# An antibody Fv against the sporulation lipoprotein YhcN/YlaJ

The target, sporulation lipoprotein YhcN/YlaJ: MKGFISGMIVLCLLAGCQNLTGATPDVKPMQLQENAIIIQDQADEAKKIVLSMEEVVEIKGVSDNDDNIYLAPRVKHFDRFRLKEIRKTGFDSVKKRYPDATVFLSTDQKIFMELEKLEKELKNRTISEQRLKKELKKLEDMMKG

The starting Fv, with each chain numbered sequentially: VH: QVQLQESGPGLVKPSETLSLTCTVSGFSVSKSNWHWVRQAPGKGLEWLGVILEDGSTNYNTPFTSRLTISVDTSKNQFSLKLSSVTAADTAVYYCARFKTKDGGHWGQGTLVTVSS VL: EIVLTQSPDFQSVTPKEKVTITCRASQSILRLLHWYQQKPDQSPKLLIKHAILLASGIPSRFSGSGSGTDFTLTINSLEAEDAATYYCQQRPEAIRTFGQGTKLEIK

This is the structural model for those sequences.
Amino acid sequence: MKGFISGMIVLCLLAGCQNLTGATPDVKPMQLQENAIIIQDQADEAKKIVLSMEEVVEIKGVSDNDDNIYLAPRVKHFDRFRLKEIRKTGFDSVKKRYPDATVFLSTDQKIFMELEKLEKELKNRTISEQRLKKELKKLEDMMKG
Amino acid sequence: QVQLQESGPGLVKPSETLSLTCTVSGFSVSKSNWHWVRQAPGKGLEWLGVILEDGSTNYNTPFTSRLTISVDTSKNQFSLKLSSVTAADTAVYYCARFKTKDGGHWGQGTLVTVSS
Amino acid sequence: EIVLTQSPDFQSVTPKEKVTITCRASQSILRLLHWYQQKPDQSPKLLIKHAILLASGIPSRFSGSGSGTDFTLTINSLEAEDAATYYCQQRPEAIRTFGQGTKLEIK
């Protein structure tokens, strides 16, 4: 009883200040739908779905022309003890919307940073479909181990 | 390459259960979503339902009370059961994998006739 | 949920002509619409994915356009082998739907 209660109290204190400041201003998911060569409609919508989760404060993600969706949410500090549950909820919500898509969702910070780079390259039109597939394969392998 | 092949009885009596099996070759049945589609003679394509990798199913609204889709991983197969059939269920039945990367995969289709 | 309505249901066409087929969705599906070709006694074949992208191995005379609710399949110089029934399909919903089909016959 004591250890469980003490762990819960400490986590609440660490996250409480962030909750009191309200929403993180202007942390909108980057929308990529302008890229007509590499369709981003599924990723753009999936990012909105996952960001609607209370635990998620920021999201990066891309999709390819073969119905693969890659997502990396960033969660509130207090909620990091629940990462497995948060990943499952996010994954299930996207699969409900796009059941034929293959969804890759990771809470790993390195994956988040790599997806952020890919989002910028897609927005700036500095990446080809061939190179995107290669980079996404690398991310997929990192997610598996 | 992924290949799909439907099998099952070509004739089913009214009020009975239509039962079909799709054998998957070249890919694990547990690693994809699998669809059933039918086409009545001279008519359009009608999507019936899907079984997802996690075993959950989504059925087209008219079939929610009559349709069961299941997977048998030991045989690398997935199956369709449609209960309480009538003549309106006479159709060519296709199993399919909707993957846009390779254009998707469809079985060759099997005609099932519902007749007394 | 989402109804796809194709037009026309049937069209008799002359080789080398340009043919257009439309598909209208009852609500926005962004560009998550796909076009299939079905020849007599054959399984359907994917032609266009995501409204505008040619599927692998499909001739460049086929093209797709549209977003939201209004979509068009175009065959730019019809060949005799294009006699078939064409279906649109939406995939953003848990329940998939096909349009009712458009049959093209060569004159």
């Amino acid at each position: 009883m004591k250890g469980f209660i003490s762990g819960m109290i400490v986590l609440c204190l660490l996250a409480g200040c962030q909750n009191l400041t309200g929403a993180t201003p202007d942390v909108k998911p980057m929308q990529l739908q302008e890229n007509a060569i590499i369709i981003q409609d599924q990723a753009d919508e999936a990012k909105k779905i996952v960001l609607s989760m209370e635990e998620v404060v920021e999201i990066k993600g891309v999709s390819d022309n073969d119905d693969n969706i890659y997502l990396a949410p960033r969660v509130k500090h207090f909620d990091r003890f629940r990462l497995k549950e948060i990943r499952k909820t996010g994954f299930d919500s996207v699969k409900k919307r796009y059941p034929d898509a293959t969804v890759f969702l990771s809470t790993d910070q390195k994956i988040f940073m790599e997806l952020e780079k890919l989002e910028k390259e897609l927005k700036n039109r500095t990446i080809s479909e061939q190179r995107l597939k290669k980079e996404l394969k690398k991310l997929e392998d990192m997610m598996k181990g | 390459q992924v290949q799909l092949q439907e099998s099952g009885p070509g004739l089913v009596k009214p009020s009975e259960t239509l039962s079909l099996t799709c054998t998957v070759s070249g890919f694990s049945v547990s690693k994809s979503n699998w669809h059933w589609v039918r086409q009545a003679p001279g008519k359009g394509l009608e999507w019936l339902g899907v079984i997802l990798e996690d075993g959950s199913t989504n059925y087209n609204t008219p079939f929610t009370s009559r349709l069961t889709i299941s997977v048998d991983t030991s045989k690398n197969q997935f199956s369709l059961k449609l209960s309480s059939v009538t003549a309106a269920d006479t159709a060519v039945y296709y199993c399919a994998r909707f993957k846009t990367k390779d254009g998707g995969h469809w079985g060759q289709g099997t005609l099932v006739t519902v007749s007394s | 949920e989402i109804v796809l309505t194709q037009s026309p249901d049937f069209q008799s066409v002359t080789p080398k002509e340009k043919v257009t087929i439309t598909c209208r969705a009852s609500q926005s599906i962004l560009r998550l619409l796909h076009w299939y070709q079905q020849k007599p006694d054959q399984s359907p074949k994917l032609l266009i994915k995501h409204a505008i992208l040619l599927a692998s191995g499909i001739p460049s005379r086929f093209s797709g356009s549209g977003s939201g609710t209004d979509f068009t399949l175009t065959i730019n110089s019809l060949e005799a082998e294009d006699a078939a029934t064409y279906y649109c399909q939406q995939r953003p919903e848990a329940i998939r739907t096909f349009g009712q089909g458009t049959k093209l016959e060569i004159k």

All structures and outcomes here come from comparing predicted interfaces, and none has been measured.

## The loop around target P99 and D100

The first design combines light P92->F and light R96->K, both in CDR-L3. For this variant, the predicted strength of binding grows over that of the starting Fv. Light F92 keeps the proline's backbone hydrogen bond to target R97 and also rests against that residue, as a flat ring can along an arginine. Light R96 lay against target P99 and formed a salt bridge with target D100, whereas the lysine only grazes them in this model. The phenylalanine is the likelier source of the gain, though the substitutions are not tested apart. Both carry forward into the incumbent, the best design so far.

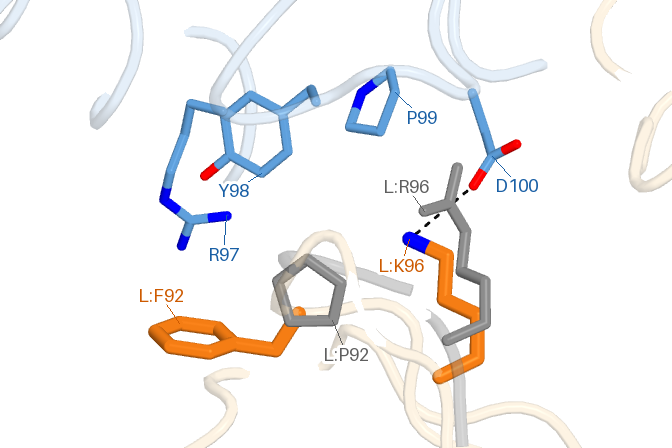
Light P92->F and R96->K beside target R97, P99 and D100, with old side chains in gray, new ones in orange and target residues in blue. In every panel, a dashed line is a polar contact in that particular model; the text counts only contacts that most of the models share.

The consequence of heavy N33->K, in CDR-H1, is greatly weakened binding in the prediction. The asparagine hydrogen-bonds to the backbone of target P99. The lysine gives up that bond, lies across target P99 and D100, and brings its positive charge close to target K95. Hydrogen bonds from heavy H35, heavy K99 and light K49 also disappear, although heavy K101 gains one. Excess length and charge repulsion are both plausible causes, and the incumbent stays.

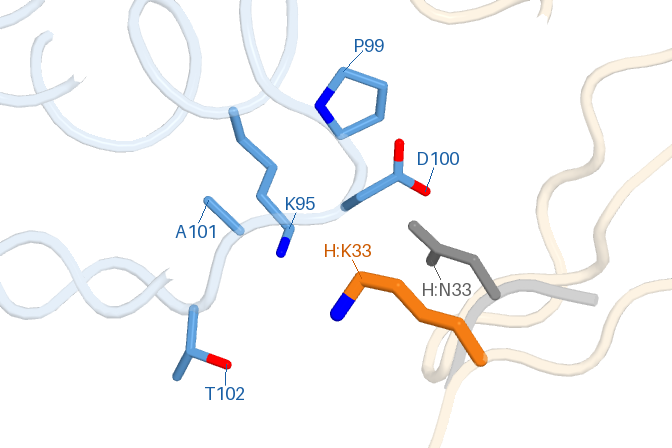
Heavy N33->K with target K95, P99, D100 and T102.

## CDR-L1 at target I39 and D41

Next to the incumbent, the design with light R31->I and light E93->D is predicted to bind far worse. Light I31 keeps the contact with target I39 and the backbone hydrogen bond to target D41, but it cannot replace the arginine's salt bridge to that helix residue. Light L30 also slips off the same aspartate. In CDR-L3, light E93 only brushes target R97, and its replacement has no stable partner. Suspicion therefore falls mainly on putting a hydrocarbon where a cation faced an acid.

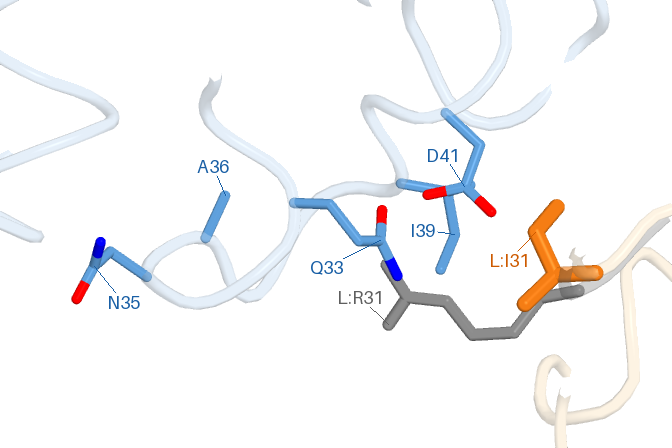
Light R31->I near target Q33, I39 and D41.

With light L30->Y and light R31->I present, the Fv's hold on the target is expected to loosen sharply. The salt bridge to target D41 is again missing. In addition, the leucine's contacts with target D41 and E45 are gone, and the tyrosine finds no settled place on the helix. A new contact between light I52 and target I37 does not make up the difference. Both designs carrying light I31 fare badly, which strengthens the case against it without clearing the tyrosine.

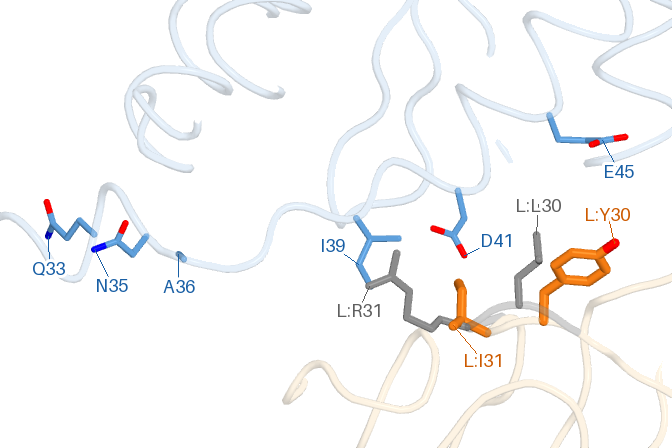
Light L30->Y and R31->I facing target I39, D41 and E45.

Here is what light R31->V and light I52->M do together: they lower the predicted affinity. Valine, like isoleucine, touches target I39 and D41 and keeps the backbone hydrogen bond, but offers the acid no countercharge. In CDR-L2, the methionine retains target I39 while losing target A36, and light L32 parts from target Y98. The missing charge is again a reasonable suspect, and neither substitution is kept.

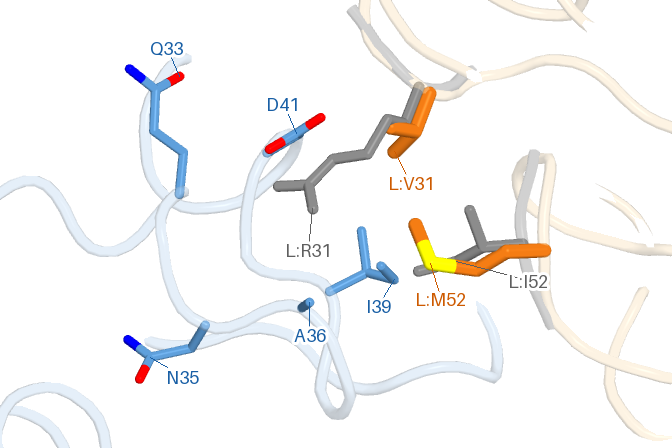
Light R31->V and I52->M around target A36, I39 and D41.

For the light R31->K variant, the computed strength of binding stays about the same. The lysine keeps only the backbone hydrogen bond to target D41, with neither the salt bridge nor the contact with target I39. A well-formed ion pair therefore seems dispensable, and a flexible positive side chain near the acid may be enough. The incumbent keeps its arginine.

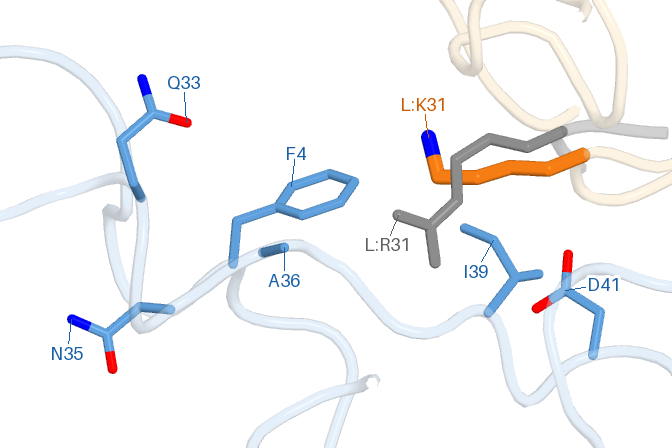
Light R31->K with target Q33, I39 and D41.

## The heavy-chain loops and the light-chain flank

Pairing heavy T100->H in CDR-H3 with light I52->M leaves predicted binding roughly preserved. The threonine sits against target D67 and hydrogen-bonds to it, while the histidine makes no lasting contact. Heavy K99, however, leaves target T102 to touch target D67 and bond with target N68 and the backbone of target D66, which may compensate. This time the methionine reaches both target A36 and I39, as the isoleucine does, suggesting that valine was the larger problem in the earlier pair. The incumbent is unchanged.

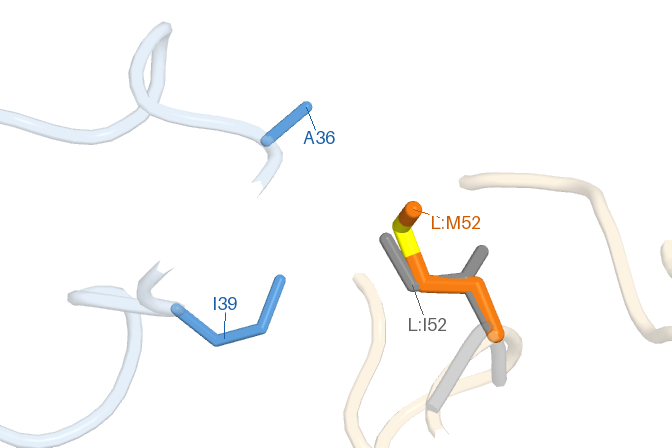
Light I52->M beside target A36 and I39.

Compared with the incumbent, the design carrying heavy N33->H and light L32->K is expected to bind far worse. The incumbent uses heavy N33 to bond with the backbone of target P99, and light L32 to cover target Q42 and Y98. The variant cannot be placed reliably on the target, so its contacts are unknown. A bulkier ring at the first site or a charge in place of leucine at the second could each be responsible.

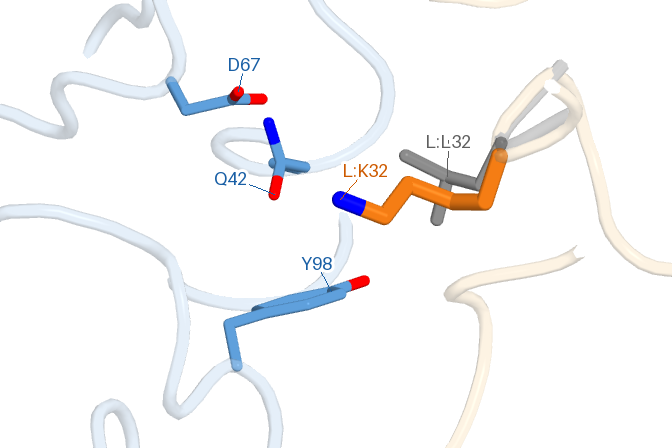
Light L32->K near target Q42, D67 and Y98, with the variant laid onto the earlier design's pose.

Given light R31->Y and light L32->Y, the modelled hold on the target loosens greatly. Light Y31 keeps the backbone bond to target D41 and touches target Q33 and I39, but has no salt bridge. Light Y32 retains the leucine's partners, adds target D41 and hydrogen-bonds to target Y98. Across the interface, heavy H35 loses its bond to target D100. The added contacts look attractive, but the lost charge or the bulk of adjacent rings presumably outweighs them.

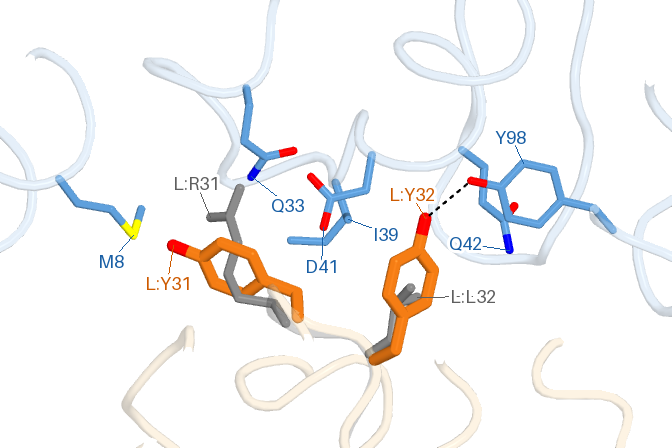
Light R31->Y and L32->Y among target Q33, I39, D41, Q42 and Y98, with the old binder laid onto the new pose.

Heavy L52->Y, in CDR-H2, keeps the predicted affinity essentially unchanged. Leucine and tyrosine both lean on target P99, whose nonpolar ring can accept an aliphatic or an aromatic neighbor. The hydrogen bonds from heavy H35 to target D100 and from light K49 to the backbone of target N65 drop out at no evident net cost. The leucine stays.

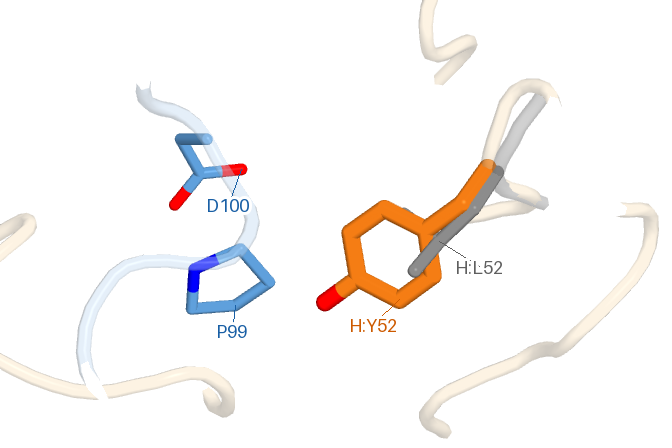
Heavy L52->Y at target P99 and D100, with the old binder laid onto the new pose.

For the variant with heavy K101->G and light I52->L, the predicted strength of binding persists at about the same level. The lysine lies against target D66, which the glycine scarcely reaches. The leucine loses the isoleucine's contact with target A36 and only skims target I39. These contacts appear to contribute little, and neither substitution is adopted.

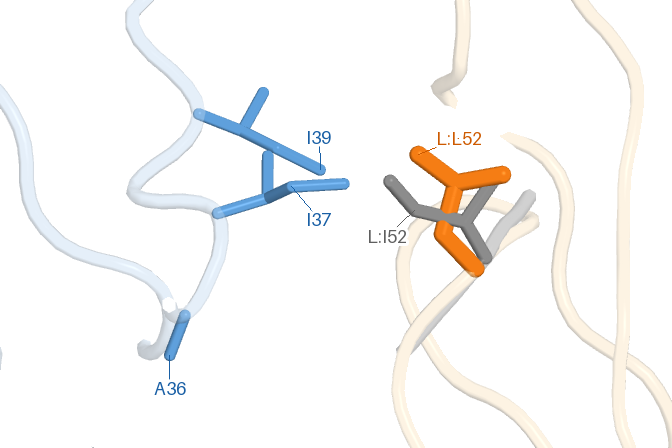
Light I52->L next to target A36, I37 and I39.

## The CDR-H2 and CDR-L2 margins

The consequence of heavy N58->Y together with light A55->L is strengthened binding in the prediction. Neither position makes a consistent target contact before or after. The model even loses the bonds from heavy H35 to target D100 and from heavy K99 to target T102, along with light L32's contact with target Y98. The contacts do not explain the gain, and neither substitution can be credited alone. Both enter the incumbent.

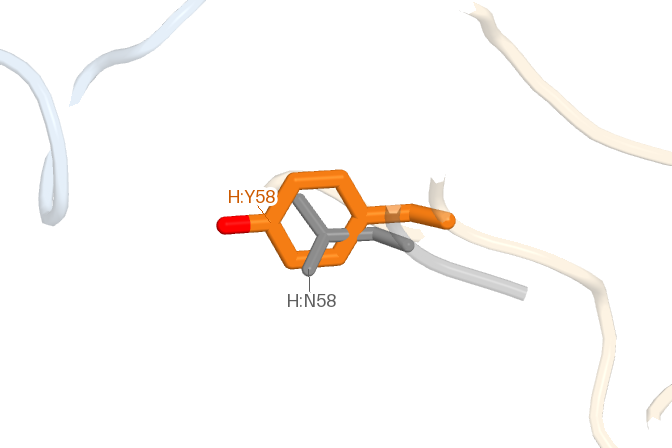
Heavy N58->Y, with no target residue close enough to be drawn.

## The target's N65 to D67 loop and D41 helix

Next to this new incumbent, the design with heavy T100->S and light L32->V is predicted to bind far worse. Serine keeps the hydrogen bond to target D67 but loses the threonine's close fit against it. Valine, shorter than leucine, no longer holds target Q42. Since histidine was tolerated at heavy 100 in an earlier background, the shortened light-chain residue is the likelier cause.

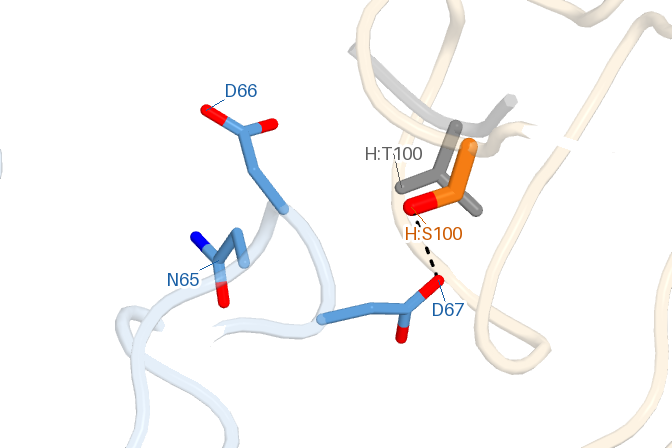
Heavy T100->S beside target N65, D66 and D67.

With light L53->D and light F92->M in place, the Fv's hold is expected to loosen. The leucine spans target I39 and N65. The aspartate hydrogen-bonds to the latter, but abandons the hydrophobic isoleucine and sits near the like charge of target E129. Light M92 keeps the backbone bond to target R97 without the ring's packing. Either loss could outweigh the new contacts made by heavy T100 and light H50, and the incumbent stands.

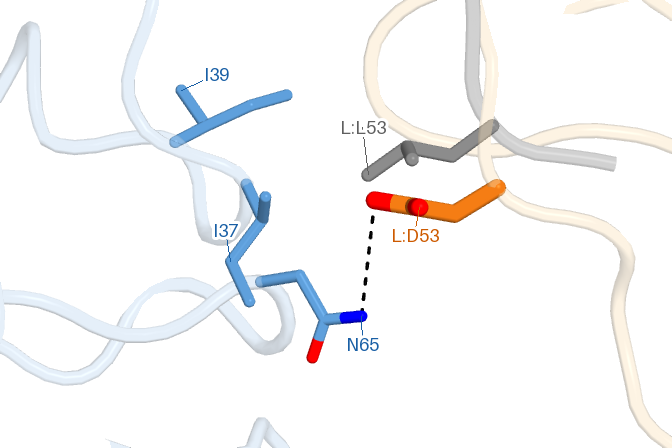
Light L53->D with target I37, I39 and N65.

Light L30->K combined with light K96->R lowers the computed affinity. Light K30 still touches target D41 but approaches target K48, so positive charge may be less welcome here than at light 31. In the current incumbent, light K96 does form a salt bridge with target D100, and the arginine keeps it while adding contact with target P99. That points toward light K30, although heavy D54 also comes near the like-charged target D92. Neither substitution is retained.

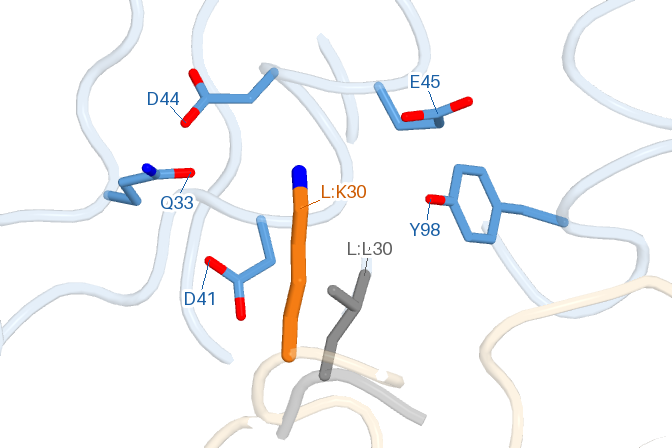
Light L30->K near target D41, D44 and E45.

## CDR-H1 at target P99

For the heavy N33->A variant, the predicted strength of binding grows. Alanine trades the hydrogen bond to the backbone of target P99 for a small nonpolar contact with that proline. Heavy H35 regains its bond to target D100 and heavy E53 forms a salt bridge with target K95, though heavy D54 lies near target D92. Taken with the lysine and histidine designs, this suggests that a small residue lets its neighbors settle against the target. The substitution is kept.

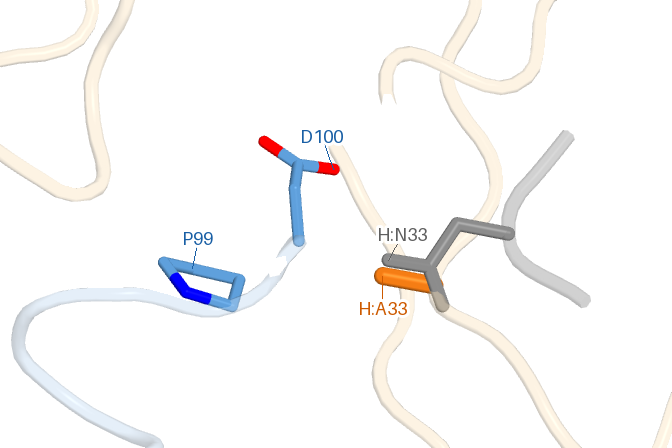
Heavy N33->A beside target P99 and D100.

## The whole interface

The best design carries heavy N33->A and N58->Y with light A55->L, P92->F and R96->K. It is predicted to bind far better than the start, with a confidently modelled interface in which heavy Y58 now touches target K96.

Its sequence: VH: QVQLQESGPGLVKPSETLSLTCTVSGFSVSKSAWHWVRQAPGKGLEWLGVILEDGSTYYNTPFTSRLTISVDTSKNQFSLKLSSVTAADTAVYYCARFKTKDGGHWGQGTLVTVSS VL: EIVLTQSPDFQSVTPKEKVTITCRASQSILRLLHWYQQKPDQSPKLLIKHAILLLSGIPSRFSGSGSGTDFTLTINSLEAEDAATYYCQQRFEAIKTFGQGTKLEIK

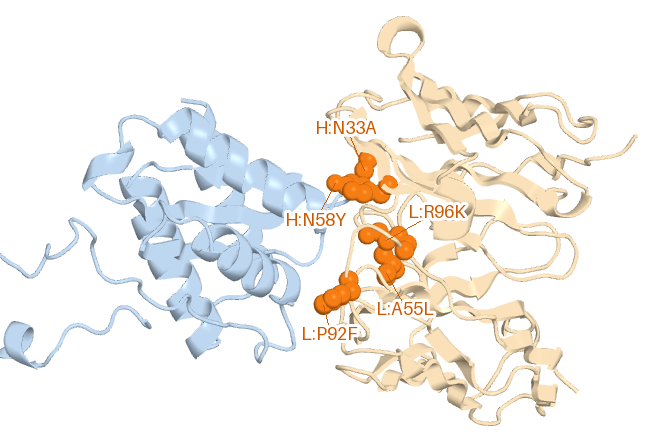
The final complex, with the target in pale blue, the Fv in pale orange and side chains that differ from the start as orange spheres.

The predictions favor a binder that meets this target's aspartates with cations and hydrogen-bond donors. Light K96 and heavy H35 face target D100, light K49 faces target D66, and light H50 and heavy T100 face target D67, though not all of these were varied. Near target D41, light 31 does best as arginine or lysine, even though the final model shows no salt bridge there.

Between these polar sites, the predictions favor nonpolar side chains of fitting size: alanine at heavy 33 against target P99, phenylalanine at light 92 against target R97, and leucines at light 30, 32 and 53. Of those, only the alanine was tested alone. Heavy Y58 and light L55 are favored as a pair, while heavy 52, heavy 101 and light 52 appear tolerant. The modelled results argue against bulk at heavy 33, an uncharged residue at light 31, replacing light L32, and adding like charges near target K48, K95 or E129.